User: What chemical problem does this site on the phosphocarrier protein HPr from Chlamydiia pose for a nanobody?

The target: MKENSNQKKTCPSQARAYFVVQNDRGIHTRPATEIVRLASQFKCDLRLNYRKIEVNARSILGILMLEAGKGARILVKAKGDDAEEAILAMKKLASEQFHIKY

The starting nanobody: EVQLVESGGGLVQAGGSLRLFCAASGFTFSNALDAWLRQAPGKRREWVALINAGGDTEYADSVKDRFTISRDNAKNTVSLQMNSLKPEDTAIYFCARVDSSHRILWGQGTQVTVSS

Structure prediction before any mutation:
Amino acid sequence: MKENSNQKKTCPSQARAYFVVQNDRGIHTRPATEIVRLASQFKCDLRLNYRKIEVNARSILGILMLEAGKGARILVKAKGDDAEEAILAMKKLASEQFHIKY
Amino acid sequence: EVQLVESGGGLVQAGGSLRLFCAASGFTFSNALDAWLRQAPGKRREWVALINAGGDTEYADSVKDRFTISRDNAKNTVSLQMNSLKPEDTAIYFCARVDSSHRILWGQGTQVTVSS
């Protein structure tokens, strides 16, 4: 174990959390587009996992392949220096139903 | 500009309790997600608790049932009640806010040290 101001062990940041799909029509093209737009604001590697299918959060086709409906619990995995920020932003976006009003 | 300022950190014995506060200046908590994260020495920062605009809360497994996040709109504060503290809870604790544009505001952090 090492500790000092310049020698703090800089591990790649990793974060994970779930969000629940609240949208009545699930993650269709519009929520998927919002997810990609959010992911592009961050530098970390962002993955979404649902029922053991893991996809790149920057891929609209990948996100649609999850076939996540209302109530789906999606695991967000982030790796990179801004991983925690991306997780928090993703959880907020999901809580806002990906800016789709129903 | 909006600032987040943490307070309430300190030294506490294992099994004890501590309450952290995060004060937000210059605005209300409308439509924001607030969170607490922590960074232990030599470890990456990890989220521990959050509360969304609708008041729904979520906790990391490591702190579930011991920590409680709450929000006081009258005081424009977010707090973290930490019970049954363990040495592994020793960390710098940060509050964070995610705004409507998905920008993240960070506090400067407050040290929590749990001794055995």

Advisor: The largely helical site mixes hydrophobic side chains with lysines and glutamates, so a binder must cover greasy surface without stranding charges. All structures and outcomes here are computed, not measured. Numbering is sequential along each chain, not an antibody scheme. Each variant replaces binder residues in the reference, the best design so far.

User: Leu50 in CDR2 rests against target Lys91. True or false: Leu50Trp would favor binding.

Advisor: False; it is predicted to disfavor binding strongly. No reliable complex emerges, perhaps because the indole is too bulky here.

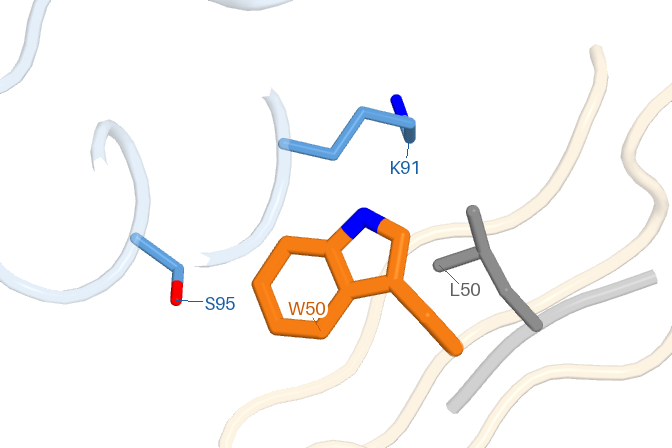
Leu50Trp near target Lys91 and Ser95, with the old side chain gray, the new orange and target residues blue. Throughout, dashed lines are the polar contacts of just the one model drawn; the text counts only contacts that most of the models share.

User: In CDR3, Val98 contacts target Leu88, Ala89 and Lys92, while His102 contacts target Leu38 and Leu93. Should Val98Leu with His102Tyr go into affinity maturation?

Advisor: Yes; the pair is predicted to boost binding and becomes the reference. Leu98 keeps valine's partners. Tyr102 keeps histidine's, adds target Ala89, Lys92 and His99, and hydrogen-bonds to target Glu96 and His99. That reach may explain the gain, though neither replacement is isolated.

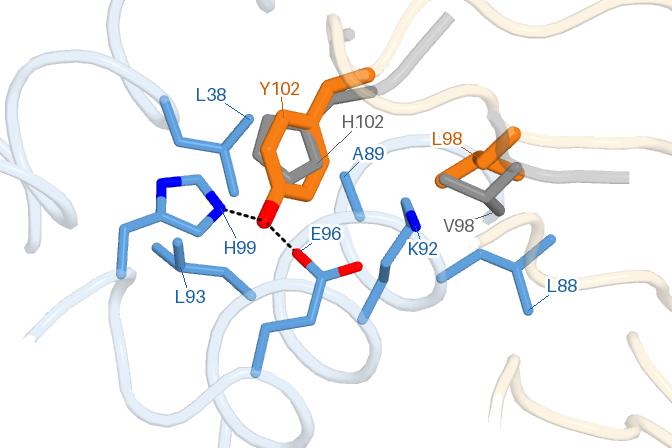
His102Tyr and Val98Leu with target Leu38, Leu88, Lys92 and His99.

User: Does Tyr102Trp, replacing that well-connected ring, impair binding?

Advisor: Yes, severely, the predictions say. The pose becomes uncertain; tryptophan is larger and lacks the hydroxyl, so aromaticity alone seems insufficient.

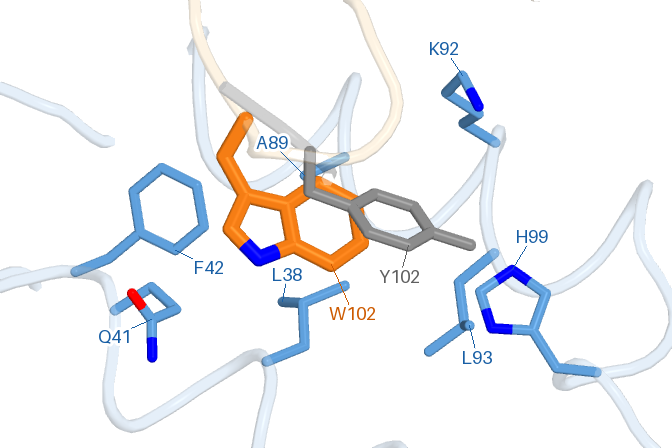
Tyr102Trp among target Leu38, Phe42, Leu93 and His99.

User: Leu33 in CDR1 leans on target Lys92. True or false: Leu33Thr with Tyr102Arg would favor binding.

Advisor: False; predicted binding falls sharply, with no dependable pose. Threonine offers less hydrophobic surface and arginine brings charge toward leucines, so either could be responsible.

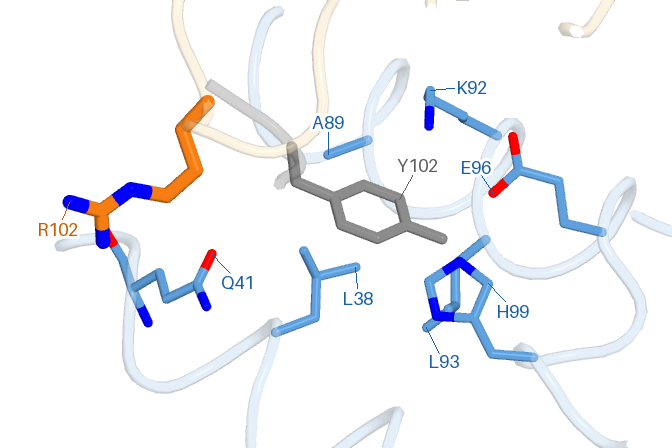
Tyr102Arg near target Leu38, Lys92 and Glu96.

User: Ala32 in CDR1 grazes target Lys92, and Leu98 covers target Leu88, Ala89 and Lys92. Should Ala32Leu with Leu98Glu advance?

Advisor: No; they are expected to undermine binding badly. No convincing complex forms. Burying a carboxylate against hydrophobic residues is a plausible cost, though Leu32 may contribute.

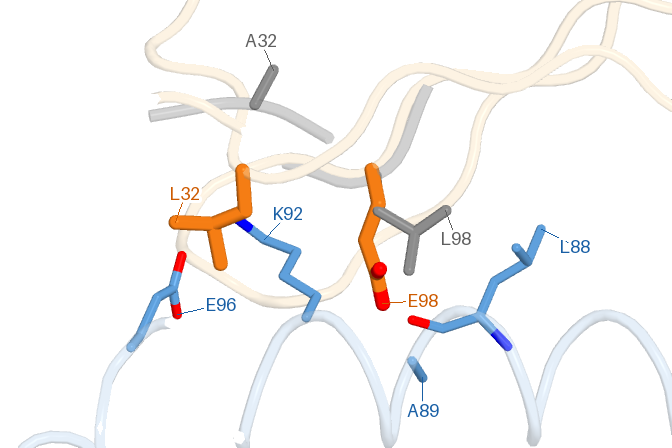
Leu98Glu and Ala32Leu, laid onto the earlier pose, near target Leu88, Ala89 and Lys92.

User: Ser100 in CDR3 only brushes target Lys92. Does Ser100Asp with Tyr102Thr impair binding?

Advisor: Yes, modelled binding is heavily impaired and the pose unresolved. Threonine probably cannot span tyrosine's contacts, but aspartate's share is unknown.

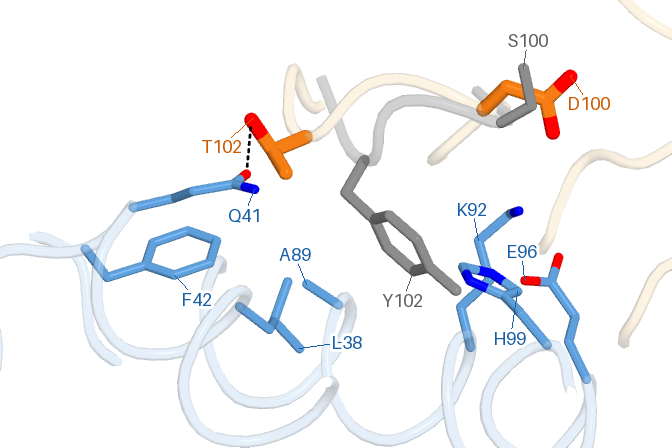
Tyr102Thr and Ser100Asp near target Leu38, Lys92 and His99.

User: Leu33 still contacts target Lys92. True or false: Leu33Phe would favor binding.

Advisor: True; the predicted gain is large, making this the reference. Phe33 lies against both target Lys91 and Lys92, whose hydrocarbon stems likely suit a flat ring. Binder Arg45 also gains a salt bridge to target Glu84, while binder Asn31 loses a backbone hydrogen bond.

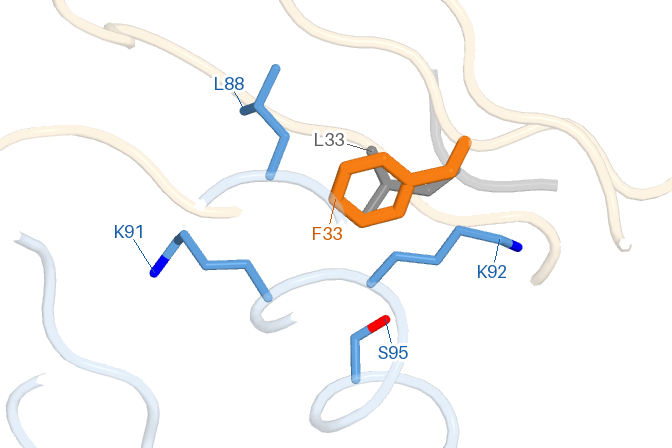
Leu33Phe beside target Lys91 and Lys92.

User: Glu58 in CDR2 forms a salt bridge with target Lys91. Should Glu58Asn with Tyr102Thr go forward?

Advisor: No; predicted binding is far weaker, without a trustworthy pose. The charge pair and the ring are removed together, so the bridge's own worth remains unclear.

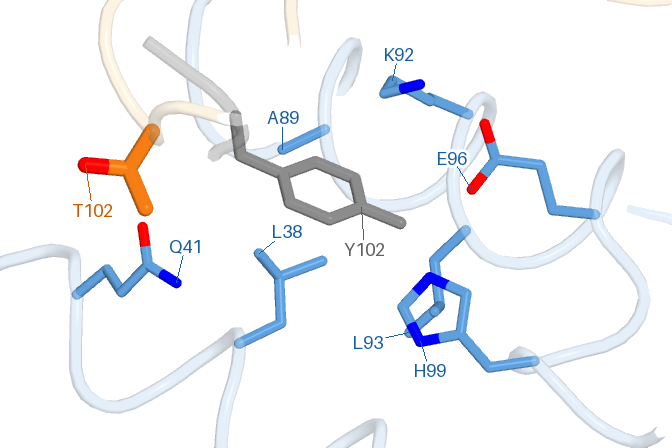
Tyr102Thr, laid onto the earlier pose, near target Leu38, Leu93 and His99.

User: Phe33 covers both target lysines, and Tyr102 reaches from target Leu38 to His99. Does Phe33Leu with Tyr102Leu impair binding?

Advisor: Yes, greatly, by prediction. Leu33 loses target Lys91, and Leu102 trades all of tyrosine's partners for target Gln41 and Phe42. Hydrophobicity apparently cannot substitute for the rings' shape and reach.

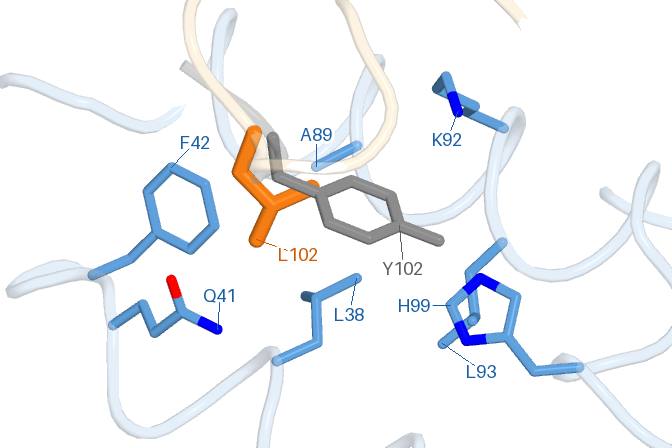
Tyr102Leu near target Leu38, Gln41 and Phe42.

User: Leu50 touches target Lys91, and Leu98 touches target Leu88, Ala89 and Lys92. True or false: Leu50Ser with Leu98Val would favor binding.

Advisor: True; computed binding improves, and this becomes the reference. Ser50 hardly meets Lys91 and Val98 loses Ala89, but binder Asn52 and Ser101 gain hydrogen bonds to target Ser95 and Gln41, respectively. Smaller side chains may let the loops settle, though neither earns credit alone.

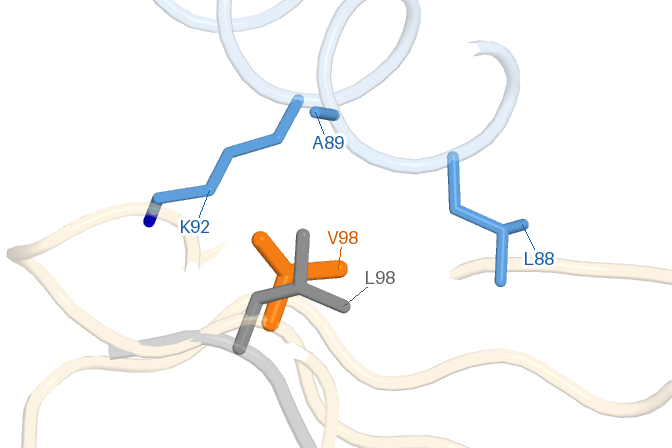
Leu98Val beside target Leu88, Ala89 and Lys92.

User: Leu105 in CDR3 has no lasting target contact. Should Leu105Ile be included?

Advisor: Optional; predicted binding seems unaffected. Isoleucine likewise stays off the target, and the reference stands.

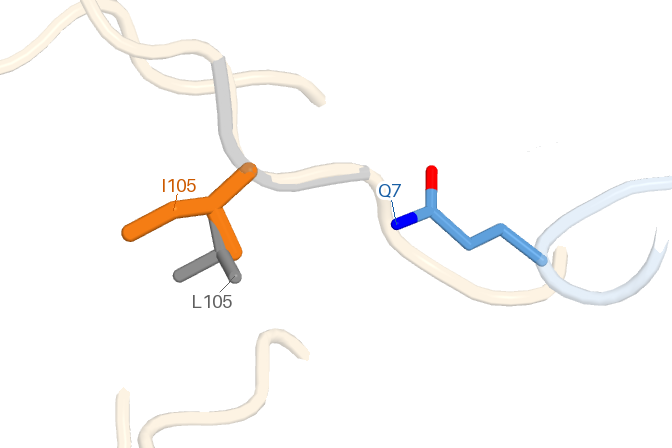
Leu105Ile with target Gln7.

User: Ser101 in CDR3 hydrogen-bonds through its backbone to target Gln41. Does Ser101Arg impair binding?

Advisor: No; modelled binding is left intact. The bond persists, presumably because it needs no particular side chain. Ser101 stays.

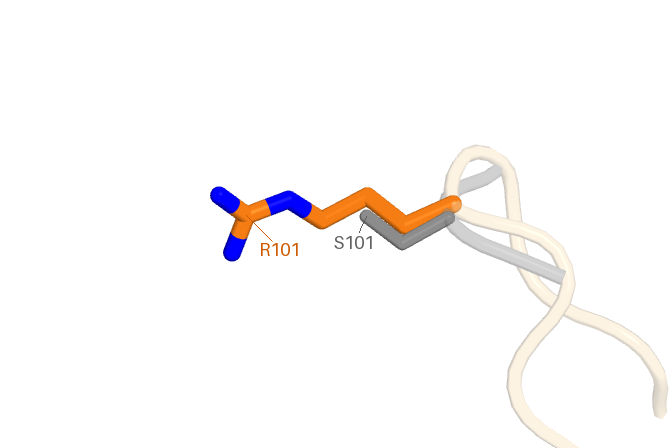
Ser101Arg, with no target residue close enough to draw.

User: In CDR3, Asp99 skims target Lys92, and Ile104 rests on target Phe42 and Glu85. True or false: Asp99Gln with Ile104Lys would favor binding.

Advisor: False; the predicted loss is large. Both keep their neighbors, but binder Tyr102 loses target Lys92 and Leu93, and the Gln41 hydrogen bond disappears. Either replacement may unsettle the loop.

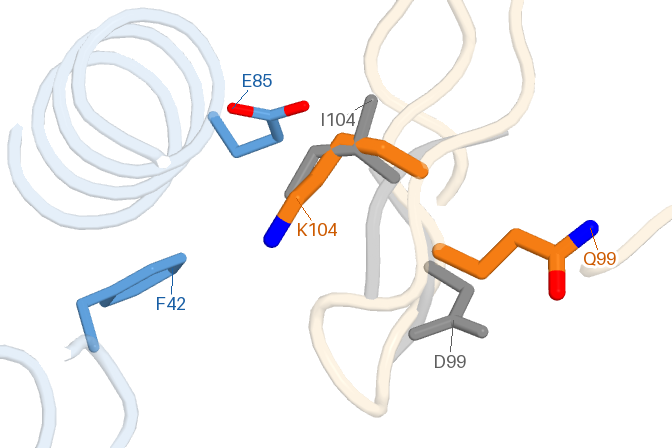
Ile104Lys and Asp99Gln with target Phe42 and Glu85.

User: Ala32 grazes target Lys92, and Phe33 spans target Lys91 and Lys92. Should Ala32Arg with Phe33Trp advance?

Advisor: No; they are expected to weaken binding. Trp33 adds target Leu88, while Arg32 remains marginal. Extra bulk or positive charge near the lysines might outweigh the added contact.

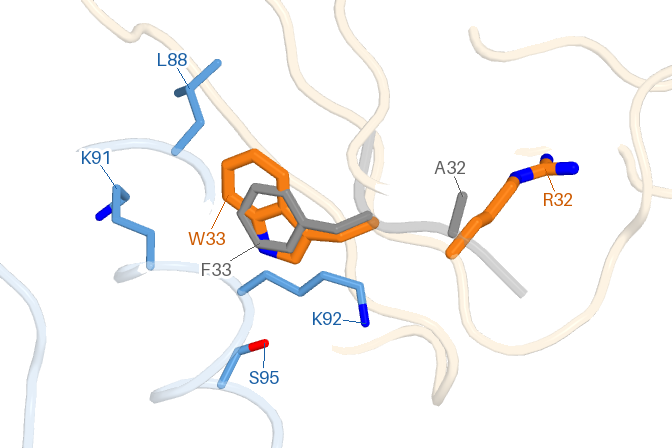
Phe33Trp and Ala32Arg near target Leu88, Lys91 and Lys92.

User: Asn52 in CDR2 hydrogen-bonds to target Ser95, and Ser100 brushes target Lys92. Does Asn52Ala with Ser100Thr impair binding?

Advisor: No; predicted binding holds, and the reference is unchanged. Ala52 loses the hydrogen bonds and Thr100 makes no stable contact. Perhaps water compensates for those bonds.

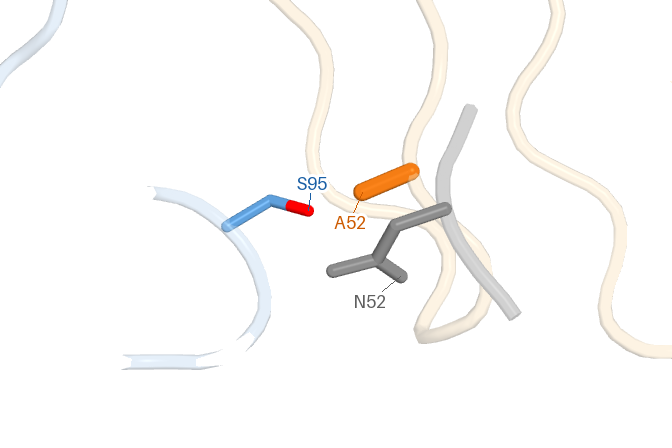
Asn52Ala beside target Ser95.

User: True or false: Phe33Leu with Asn52Glu, at the contacts with the target's lysines and Ser95, would favor binding.

Advisor: False; computed binding declines. Leu33 still touches both lysines, and Glu52 meets Ser95 without hydrogen bonding. Losing the ring fits the earlier results, although the new charge may also cost.

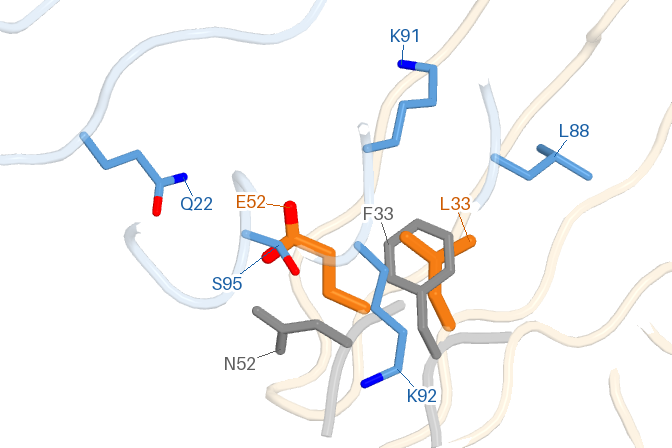
Phe33Leu and Asn52Glu near target Lys91, Lys92 and Ser95.

User: Should Asn52Ser, shortening the partner of target Ser95, be included?

Advisor: Optional; predicted binding is about the same. Ser52 scarcely reaches Ser95, again suggesting those hydrogen bonds are dispensable. Asn52 stays.

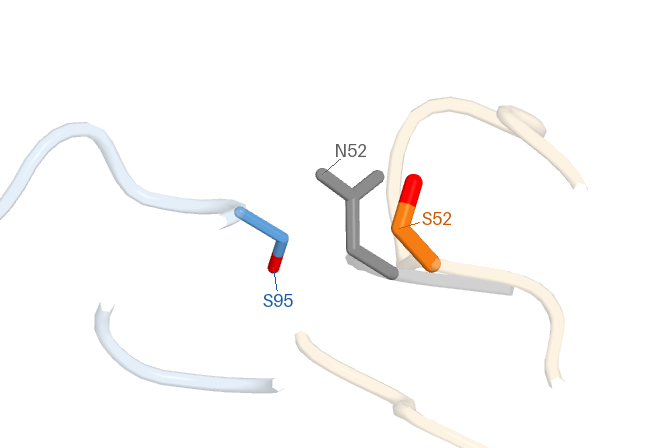
Asn52Ser beside target Ser95.

User: Which design is best overall?

Advisor: The one carrying Leu33Phe, Leu50Ser and His102Tyr, with Val98 restored. It is predicted to bind far better than the start, with a confidently modelled interface.

Its sequence: EVQLVESGGGLVQAGGSLRLFCAASGFTFSNAFDAWLRQAPGKRREWVASINAGGDTEYADSVKDRFTISRDNAKNTVSLQMNSLKPEDTAIYFCARVDSSYRILWGQGTQVTVSS

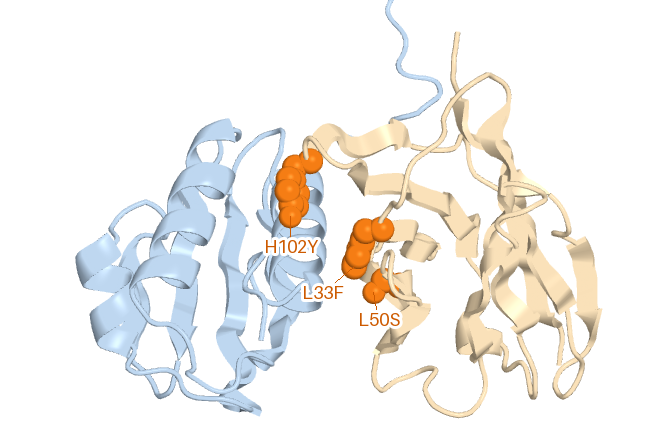
The final complex, target pale blue and binder pale orange, with side chains that differ from the start as orange spheres.

User: What does this target want from a binder?

Advisor: The predictions favor two well-fitted rings: Phe33 across target Lys91 and Lys92, and Tyr102 against target Leu38, Ala89 and Leu93, hydrogen-bonding to target His99. Every variant replacing either in the reference fares worse, though most carry a second change.

They also favor small Ser50 together with compact, hydrophobic Val98 over target Leu88. Binder Ile104 covers target Phe42, framework Leu37 and Trp106 meet target Leu88, and binder Arg45 and Glu58 pair with target Glu84 and Lys91, respectively, although none is tested alone. Binder positions 52, 101 and 105 tolerate the single replacements tried.

The predictions argue against tryptophan at binder positions 50 and 102 and, less certainly because those replacements come in pairs, against charge at 98, 102 or 104, where the target presents hydrophobic surface.